Biochemist: The target is an archaeal flagella cluster protein: MTGFDLRGERHRLKQLTDDGDAKLFENRAGVPCPVCGERFARLFVAERESVSFPENDGSRFCLLRDGASVHLFRH

The starting antibody Fv is: VH: QVQLVQSGAEVKKPGASVKVSCKASGYTFTSYVINWMRQAPGQGLEWMGWINPNSGRTTYADKFQGRVTFTLDTSISTAYMELSRLRSDDTAVYYCARRIPGIPFAALDKWGQGTLVTVSS VL: DVVMTQSPLSLPVTLGQPASISCRSSQSLVEFFGSSLLHWYLQKPGQSPQLLIYLASKRDWGVPDRFSGSGSGTDFTLKISRVEAEDVGVYYCMQTMQTPYTFGQGTKLEIK

The two are predicted to dock like this:
């Protein structure tokens, strides 16, 4: 079981933005990444079939697919 | 050709409400989140919030929470912004604009022509 | 709220000369993979704003290559390599890192 309960962890995450299709959160409380167990810095959540990031600075991340949504945990 | 065409100018008295329309054409209406902004005369731009035409979800800037409502009529590809309990400092040009889809948190690439709402006694 | 500060607020420029506009944010605008959520708009006299640059450095479709954006984090610059008469108007930076989305005060570019 590797699911992530965003609703249950919401009080430990600061929502930085919501553009209507995607949300970005900051991890201020040391919530562990559900994929690797380490602390993550940011969480990206989207329910689109495709998402494009035009640039990538080489940041490490873990991916969790959860039904209709994609969760990216950047460390 | 992508267009967002807004309803015409309005003159209102304090305490009234105004409803501005924003009709989209030239693209798939439900694929683009619609944002609303305003610009008081001689002033800069102020973000009011957005509505997602696919889901119907909305977000309002705190300053307007309780006074503004965004609605849709997807059968005619139209978004609406209604602002209630108007006061003189609500006098502004109101704009709708669509957000680039697929690139998270991206810019507003097409804007309506603006709707002047004048609130005076 | 994230405060966006532009300078200069008034920019008289001779035709054919370069122009440079600065935008600074009160907080970092760097998102998940290092893009900065900073966008530039031009509002020509009597018109609605039009997108020039998104994600700090990417030109929107149809925007001439004399416009370029640079910077990351908190400090951003819009440059026009050779100013043309059609470039007259007010330039705004906008951040989409945090709600409420906020704009700079605007920079009015005029031909002197």
């Amino acid at each position: 079981m590797t699911g992530f309960d965003l609703r249950g962890e919401r009080h430990r995450l600061k929502q930085l933005t919501d553009d209507g299709d995607a949300k970005l959160f900051e991890n201020r409380a040391g919530v562990p990444c559900p994929v690797c167990g380490e602390r993550f810095a940011r969480l990206f959540v989207a329910e689109r079939e495709s998402v494009s990031f035009p640039e990538n600075d080489g940041s490490r991340f873990c991916l969790l697919r959860d039904g209709a949504s994609v969760h990216l945990f950047r460390h | 050709q992508v267009q967002l065409v807004q309803s015409g100018a309005e003159v209102k008295k304090p305490g009234a409400s105004v409803k501005v329309s924003c009709k989209a054409s030239g693209y798939t209406f439900t694929s683009y989140v619609i944002n609303w902004m305003r610009q008081a005369p001689g002033q800069g731009l102020e973000w009011m919030g957005w509505i997602n035409p696919n889901s119907g979800r909305t977000t309002y800037a705190d300053k307007f929470q309780g006074r503004v409502t965004f609605t849709l009529d997807t059968s005619i590809s139209t978004a609406y912004m209604e602002l209630s309990r108007l006061r003189s400092d609500d006098t502004a040009v109101y704009y709708c604009a669509r957000r680039i889809p697929g690139i998270p948190f991206a810019a507003l690439d097409k804007w309506g022509q603006g709707t002047l709402v004048t609130v005076s006694s | 709220d994230v405060v966006m500060t532009q300078s200069p607020l008034s920019l008289p420029v001779t035709l054919g000369q370069p122009a440079s506009i600065s935008c600074r944010s009160s907080q970092s605008l760097v998102e998940f993979f290092g893009s900065s959520l900073l966008h530039w708009y031009l509002q020509k006299p009597g018109q609605s704003p039009q997108l020039l640059i998104y994600l700090a450095s990417k030109r929107d479709w149809g925007v001439p290559d004399r416009f370029s954006g640079s910077g990351s984090g908190t400090d951003f610059t819009l440059k026009i390599s050779r100013v043309e008469a059609e470039d007259v108007g007010v330039y705004y930076c906008m951040q989409t890192m945090q709600t409420p989305y906020t704009f700079g005060q605007g920079t009015k570019l005029e031909i002197k």

Structural biologist: The structures are computed, so every effect on binding is a prediction, not a measurement.

Biochemist: Numbering each chain sequentially, with H: for heavy, L: for light and target residues unprefixed, is H:V33Y with H:F105M worth pursuing?

Structural biologist: No, it is predicted to bind worse. Originally H:V33 rests on G20, and H:F105 nestles among T17, D19, A22, K23, L24 and F44. The mutant cannot be placed reliably, so neither change can be singled out.

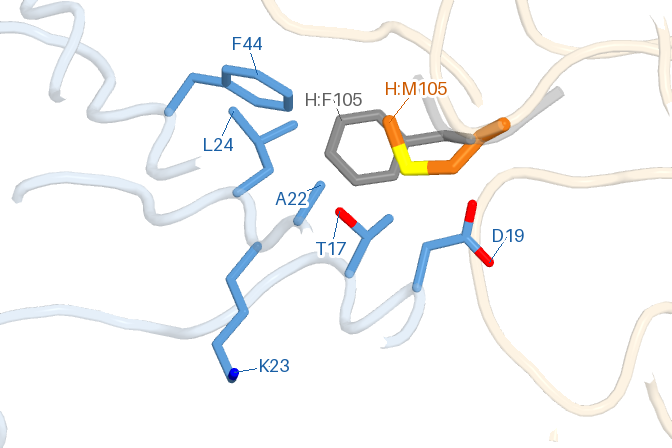
H:F105M, old side chain gray and new orange, with target T17, D19, L24 and F44 in blue. Each close-up shows one of several predicted models, with close polar atoms joined by dashes; the text goes by what most predictions agree on, which may be fewer bonds.

Biochemist: Is H:G102A with L:V30L worth synthesizing for tighter binding?

Structural biologist: Probably not; predicted binding looks unchanged. H:A102 keeps the backbone hydrogen bond to S52, which needs no particular side chain. L:L30 loses valine's backbone bond to R42 and only grazes it.

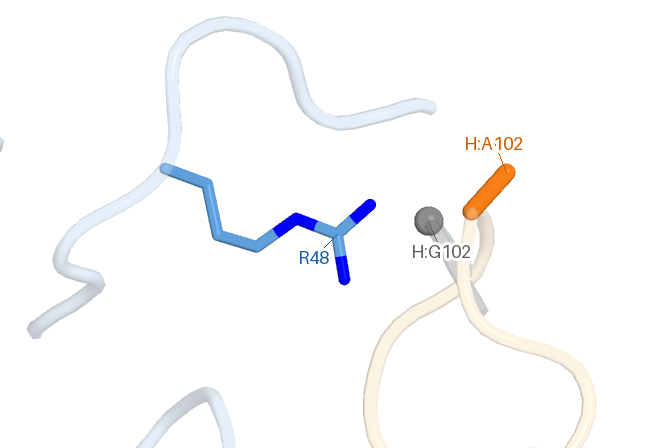
H:G102A beside target R48.

Biochemist: Explain what L:E31D with L:F32L does to binding.

Structural biologist: It leaves predicted binding unchanged. L:E31 hardly reaches the target, and the shorter aspartate makes no lasting contact. L:L32 gives up L43, L72 and F73 but keeps L24, R42, F44 and R74 and adds F53, suggesting a smaller hydrophobe can serve here.

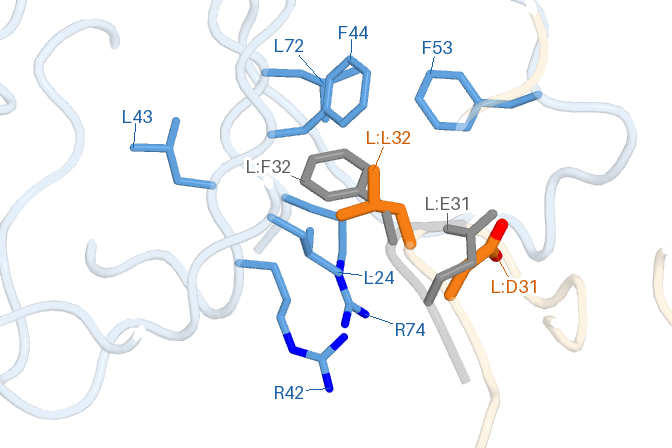
L:F32L and L:E31D near target L24, R42, F44 and R74.

Biochemist: Give me a call on L:V30N with L:F32W: keep, cut or indifferent?

Structural biologist: Cut; modelled binding worsens. No dependable arrangement emerges. Tryptophan may be too bulky for the site around L24 and F44, but L:V30N could also be responsible.

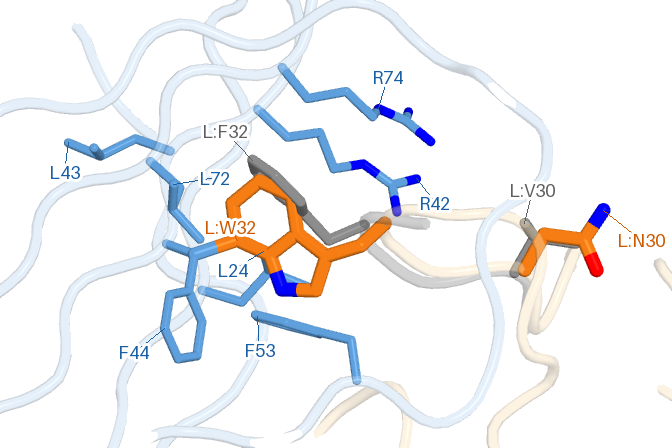
L:F32W and L:V30N near target L24, R42, F44 and R74.

Biochemist: Does H:G102R with L:M97Q lose affinity?

Structural biologist: No, predicted affinity is preserved. H:R102 retains the S52 backbone bond, while polar L:Q97 loses methionine's packing against L24. A new salt bridge from L:E31 to R42 may offset that and the lost bond from L:V30 to R42.

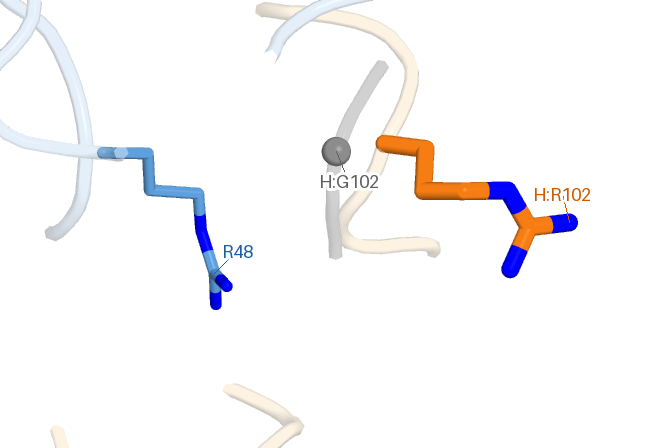
H:G102R beside target R48.

Biochemist: Does L:F33L with L:G34A bind more tightly than the template, our best design so far?

Structural biologist: No, computed binding is essentially unchanged. L:L33 still touches F53, N56 and F61 but loses the backbone bond to D57. The added methyl of L:A34 meets E55, N56 and D57, perhaps compensating.

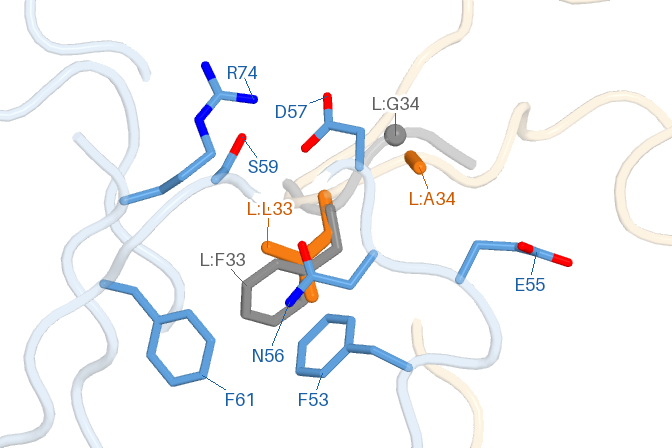
L:F33L and L:G34A near target F53, E55, N56, D57 and F61.

Biochemist: Is H:N52R worth pursuing?

Structural biologist: Not for binding, which is predicted to stay level. Arginine keeps the hydrogen bond to the G20 backbone, packs there and adds a salt bridge to D21. The cost of desolvating those charges may cancel their attraction.

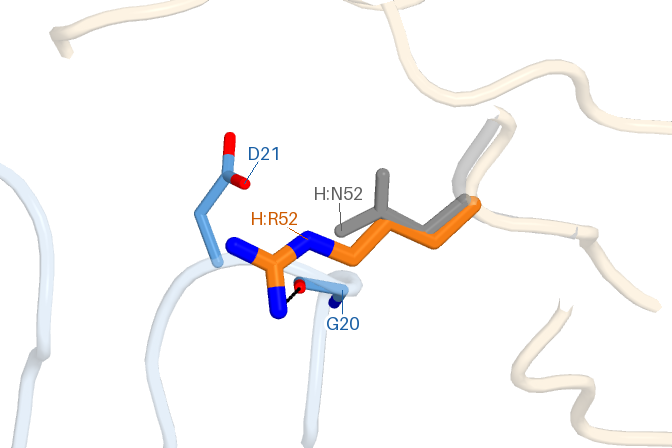
H:N52R beside target G20 and D21.

Biochemist: For tighter binding, is H:P101S with L:F32G worth making?

Structural biologist: Probably not; modelled binding is about the same. L:G32 loses the ring's broad packing but bonds to R74 through its backbone. H:S101 gains a hydrogen bond to R48, and L:F33 one to N56, so polar contacts may make up the difference.

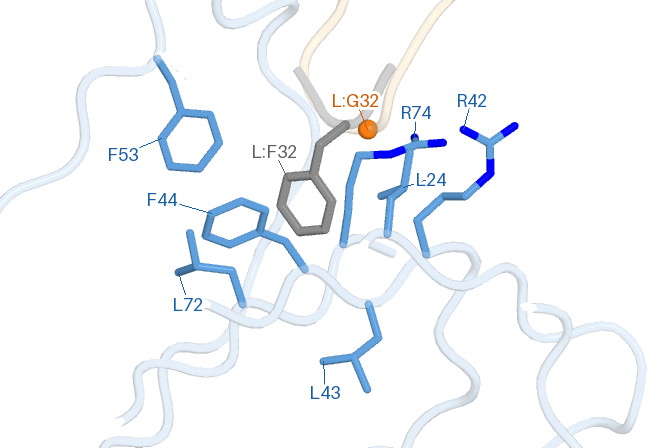
L:F32G near target L24, F44, L72 and R74.

Biochemist: What does H:G102L with L:F32L do to binding?

Structural biologist: It enhances predicted binding, and both changes enter the template. H:L102 keeps the S52 backbone bond and lays its side chain along S50, V51 and S52. L:L32 packs against L24, F44, F53 and R74, adding a backbone bond to R74. Since an earlier pair containing L:F32L is neutral, the H:L102 packing is a plausible cause, though it isn't isolated.

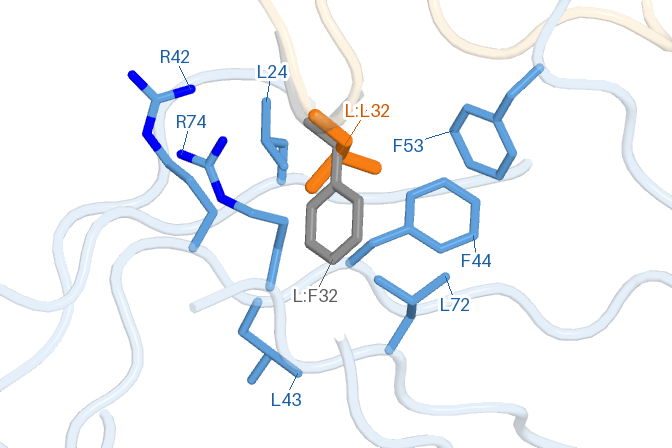
L:F32L among target L24, F44, F53 and R74.

Biochemist: Keep, cut or indifferent on L:F33M?

Structural biologist: Indifferent; predicted binding is flat. Methionine retains F53, N56 and the D57 backbone bond, trading S59, F61 and L72 for R74 and a backbone bond to N56. The ring seems dispensable.

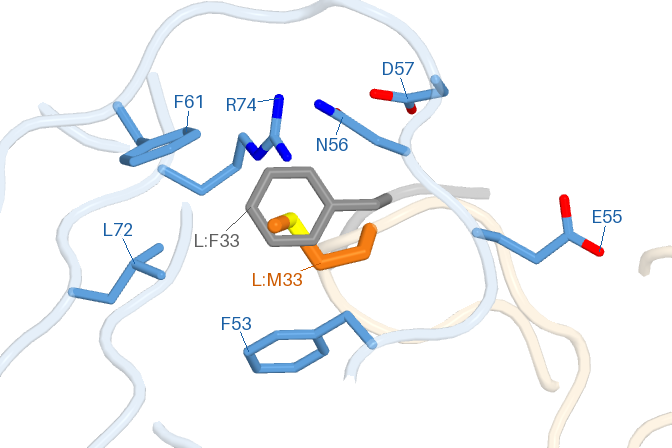
L:F33M near target F53, N56, D57, F61 and R74.

Biochemist: Does L:K58R with L:Y101W lose affinity?

Structural biologist: No, it gains predicted affinity, and both changes are carried forward. L:R58 preserves lysine's P54 packing and E55 salt bridge while adding a hydrogen bond to the P54 backbone. L:W101 still bonds to T17, and its larger ring reaches D19. The L:T96 backbone also picks up T17. Either change could account for the gain.

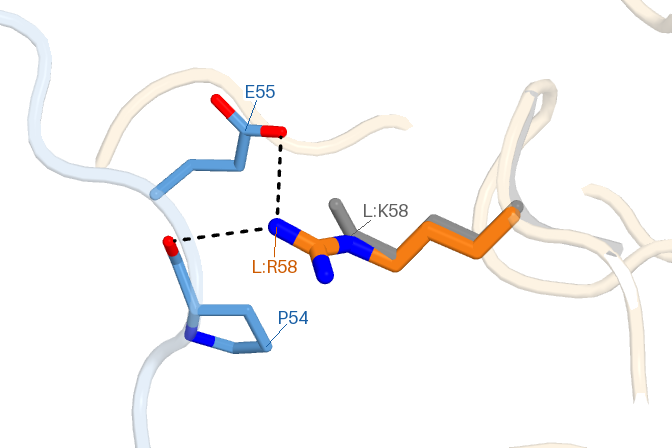
L:K58R beside target P54 and E55.

Biochemist: Does H:F105Y with L:S35R bind more tightly than the template?

Structural biologist: No, predicted binding is far weaker, with no trustworthy placement on the target. H:F105 is closely surrounded, so an added hydroxyl may not fit. Equally, L:S35 lies against E55, where arginine might be too large despite its complementary charge.

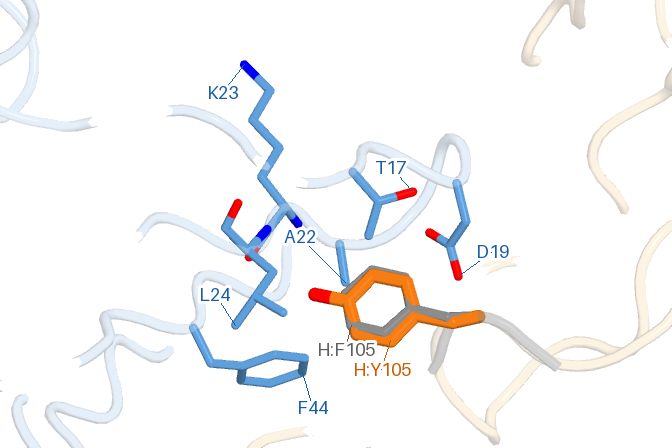
H:F105Y among target T17, D19, L24 and F44.

Biochemist: Is H:R57Y with L:M97G worth pursuing?

Structural biologist: No, it is expected to bind much worse. H:Y57 replaces the D18 salt bridge with a hydrogen bond and packing along D18 to G20. L:G97 loses L24, and H:R99 ends up near the like-charged R48. Losing the salt bridge, or leaving a gap and a looser loop at glycine, could explain it.

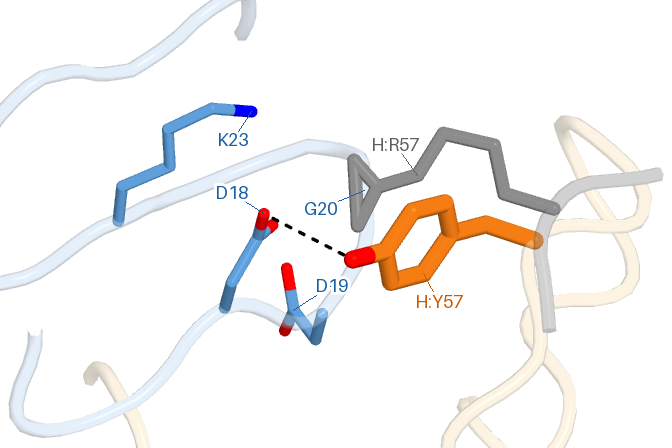
H:R57Y near target D18, D19, G20 and K23.

Biochemist: Is L:L32G worth synthesizing for tighter binding?

Structural biologist: No, it is predicted to bind worse. Glycine makes backbone bonds to S59 and R74, and L:E31 gains a salt bridge to R74, but leucine's packing against L24, R42, F44, F53 and R74 disappears. That packing apparently matters more here. The earlier, neutral glycine mutant has a different template and includes H:P101S, which may mask a cost.

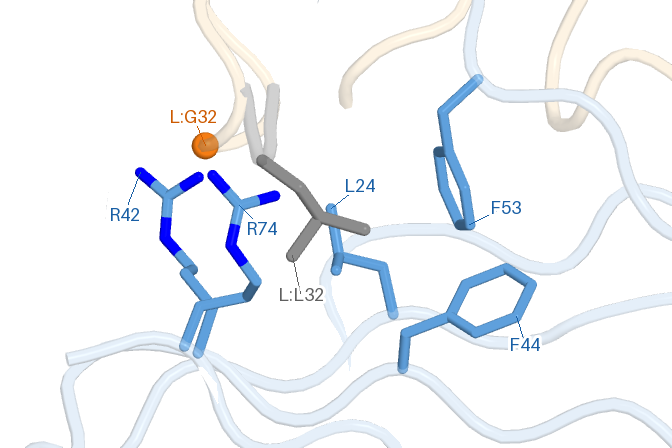
L:L32G near target L24, R42, F44, F53 and R74.

Biochemist: Explain the effect of H:S31G.

Structural biologist: It leaves computed binding unchanged. Serine and glycine both merely brush R48, so there seems little to lose.

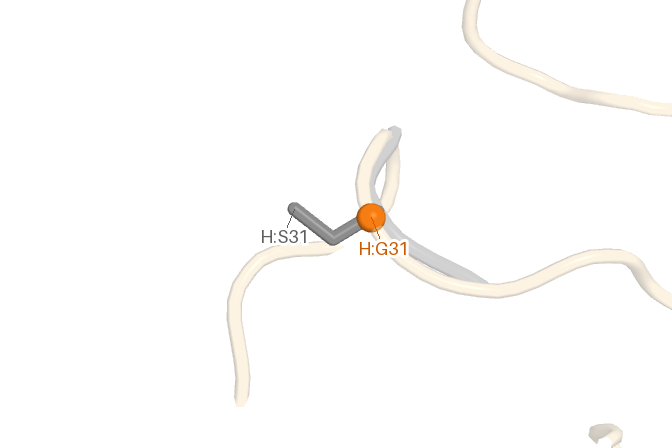
H:S31G, with no target residue close enough to draw.

Biochemist: Your call on H:F105L with L:F33P?

Structural biologist: Cut; predicted binding worsens sharply. H:L105 holds T17, D19 and L24 but loses A22, K23 and F44. L:P33 loses S59, F61 and L72, and its backbone bond moves from D57 to N56. Neighbouring L:L32 also lets go of L24, R42 and its R74 bond. An underfilled site and a proline-distorted loop may both contribute.

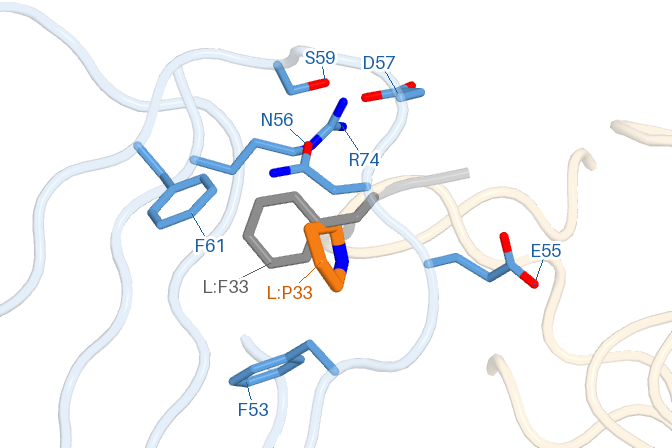
L:F33P near target F53, N56, D57, S59 and F61.

Biochemist: Does H:R99S with L:L32V lose affinity?

Structural biologist: Yes, the predicted loss is large, and the complex is too uncertain to read new contacts from. Serine cannot reproduce the salt bridges from H:R99 to D19 and D21, a likely cause, though the shorter L:V32 may also pack less well.

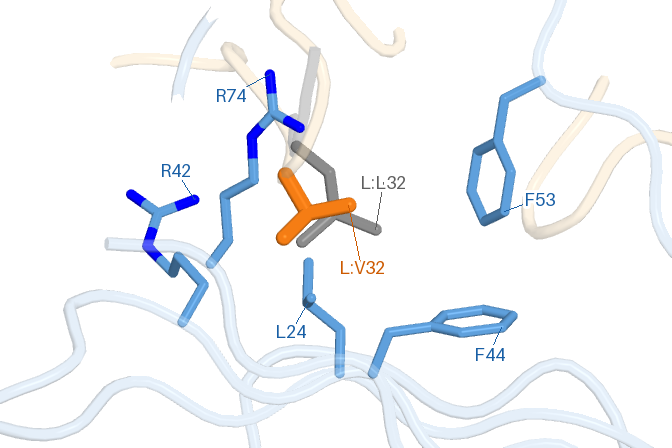
L:L32V near target L24, F44, F53 and R74.

Biochemist: Does L:Q98Y bind more tightly than the template?

Structural biologist: Yes, it is predicted to, and it becomes the template. Both residues lie against L16. An aromatic face may cover that leucine better than an amide does, but the contacts alone don't explain the gain.

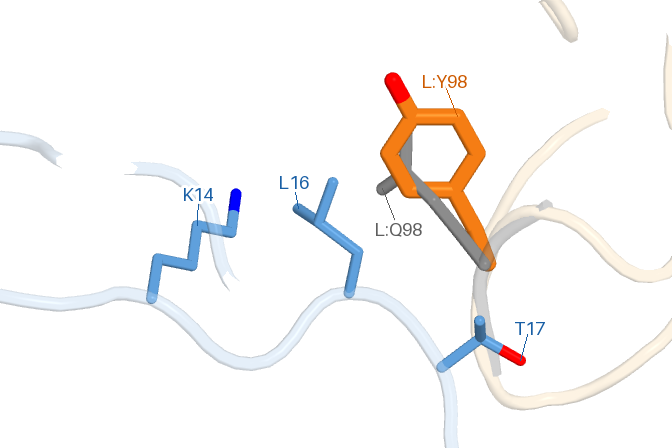
L:Q98Y beside target K14, L16 and T17.

Biochemist: Which design is best overall?

Structural biologist: The one carrying H:G102L, L:F32L, L:K58R, L:Q98Y and L:Y101W. Its interface is confidently modelled, and it is predicted to bind far better than the start. Its sequence is: VH: QVQLVQSGAEVKKPGASVKVSCKASGYTFTSYVINWMRQAPGQGLEWMGWINPNSGRTTYADKFQGRVTFTLDTSISTAYMELSRLRSDDTAVYYCARRIPLIPFAALDKWGQGTLVTVSS VL: DVVMTQSPLSLPVTLGQPASISCRSSQSLVELFGSSLLHWYLQKPGQSPQLLIYLASRRDWGVPDRFSGSGSGTDFTLKISRVEAEDVGVYYCMQTMYTPWTFGQGTKLEIK

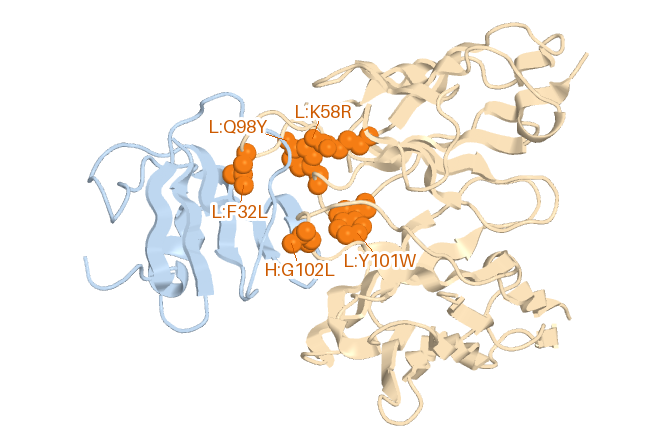
The final complex, target pale blue and binder pale orange, with side chains that differ from the start as orange spheres.

Biochemist: What does this target want from a binder?

Structural biologist: Around the acidic stretch from D18 to D21, the predictions favor keeping positive H:R57 and H:R99, aromatic H:W50, and H:F105, which spans from that stretch to L24 and F44. Every mutant replacing H:F105, H:R99 or H:R57 fares worse, although each carries a second change. An extra arginine at H:52 adds nothing.

The hydrophobic surface around L24, F44 and F53 favors nonpolar cover, supplied by H:P104, L:L32 and L:F33, with leucine or methionine tolerated at L:33. Predicted gains come with tyrosine at L:98 over L16, with paired leucines at H:102 and L:32, and with arginine at L:58 by P54 together with tryptophan at L:101 by D19. Only the tyrosine's benefit is isolated.

The predictions argue against stripping L:L32 to glycine and, less certainly because the changes are paired, against tryptophan or valine at L:32, proline at L:33, arginine at L:35 and glycine at L:97.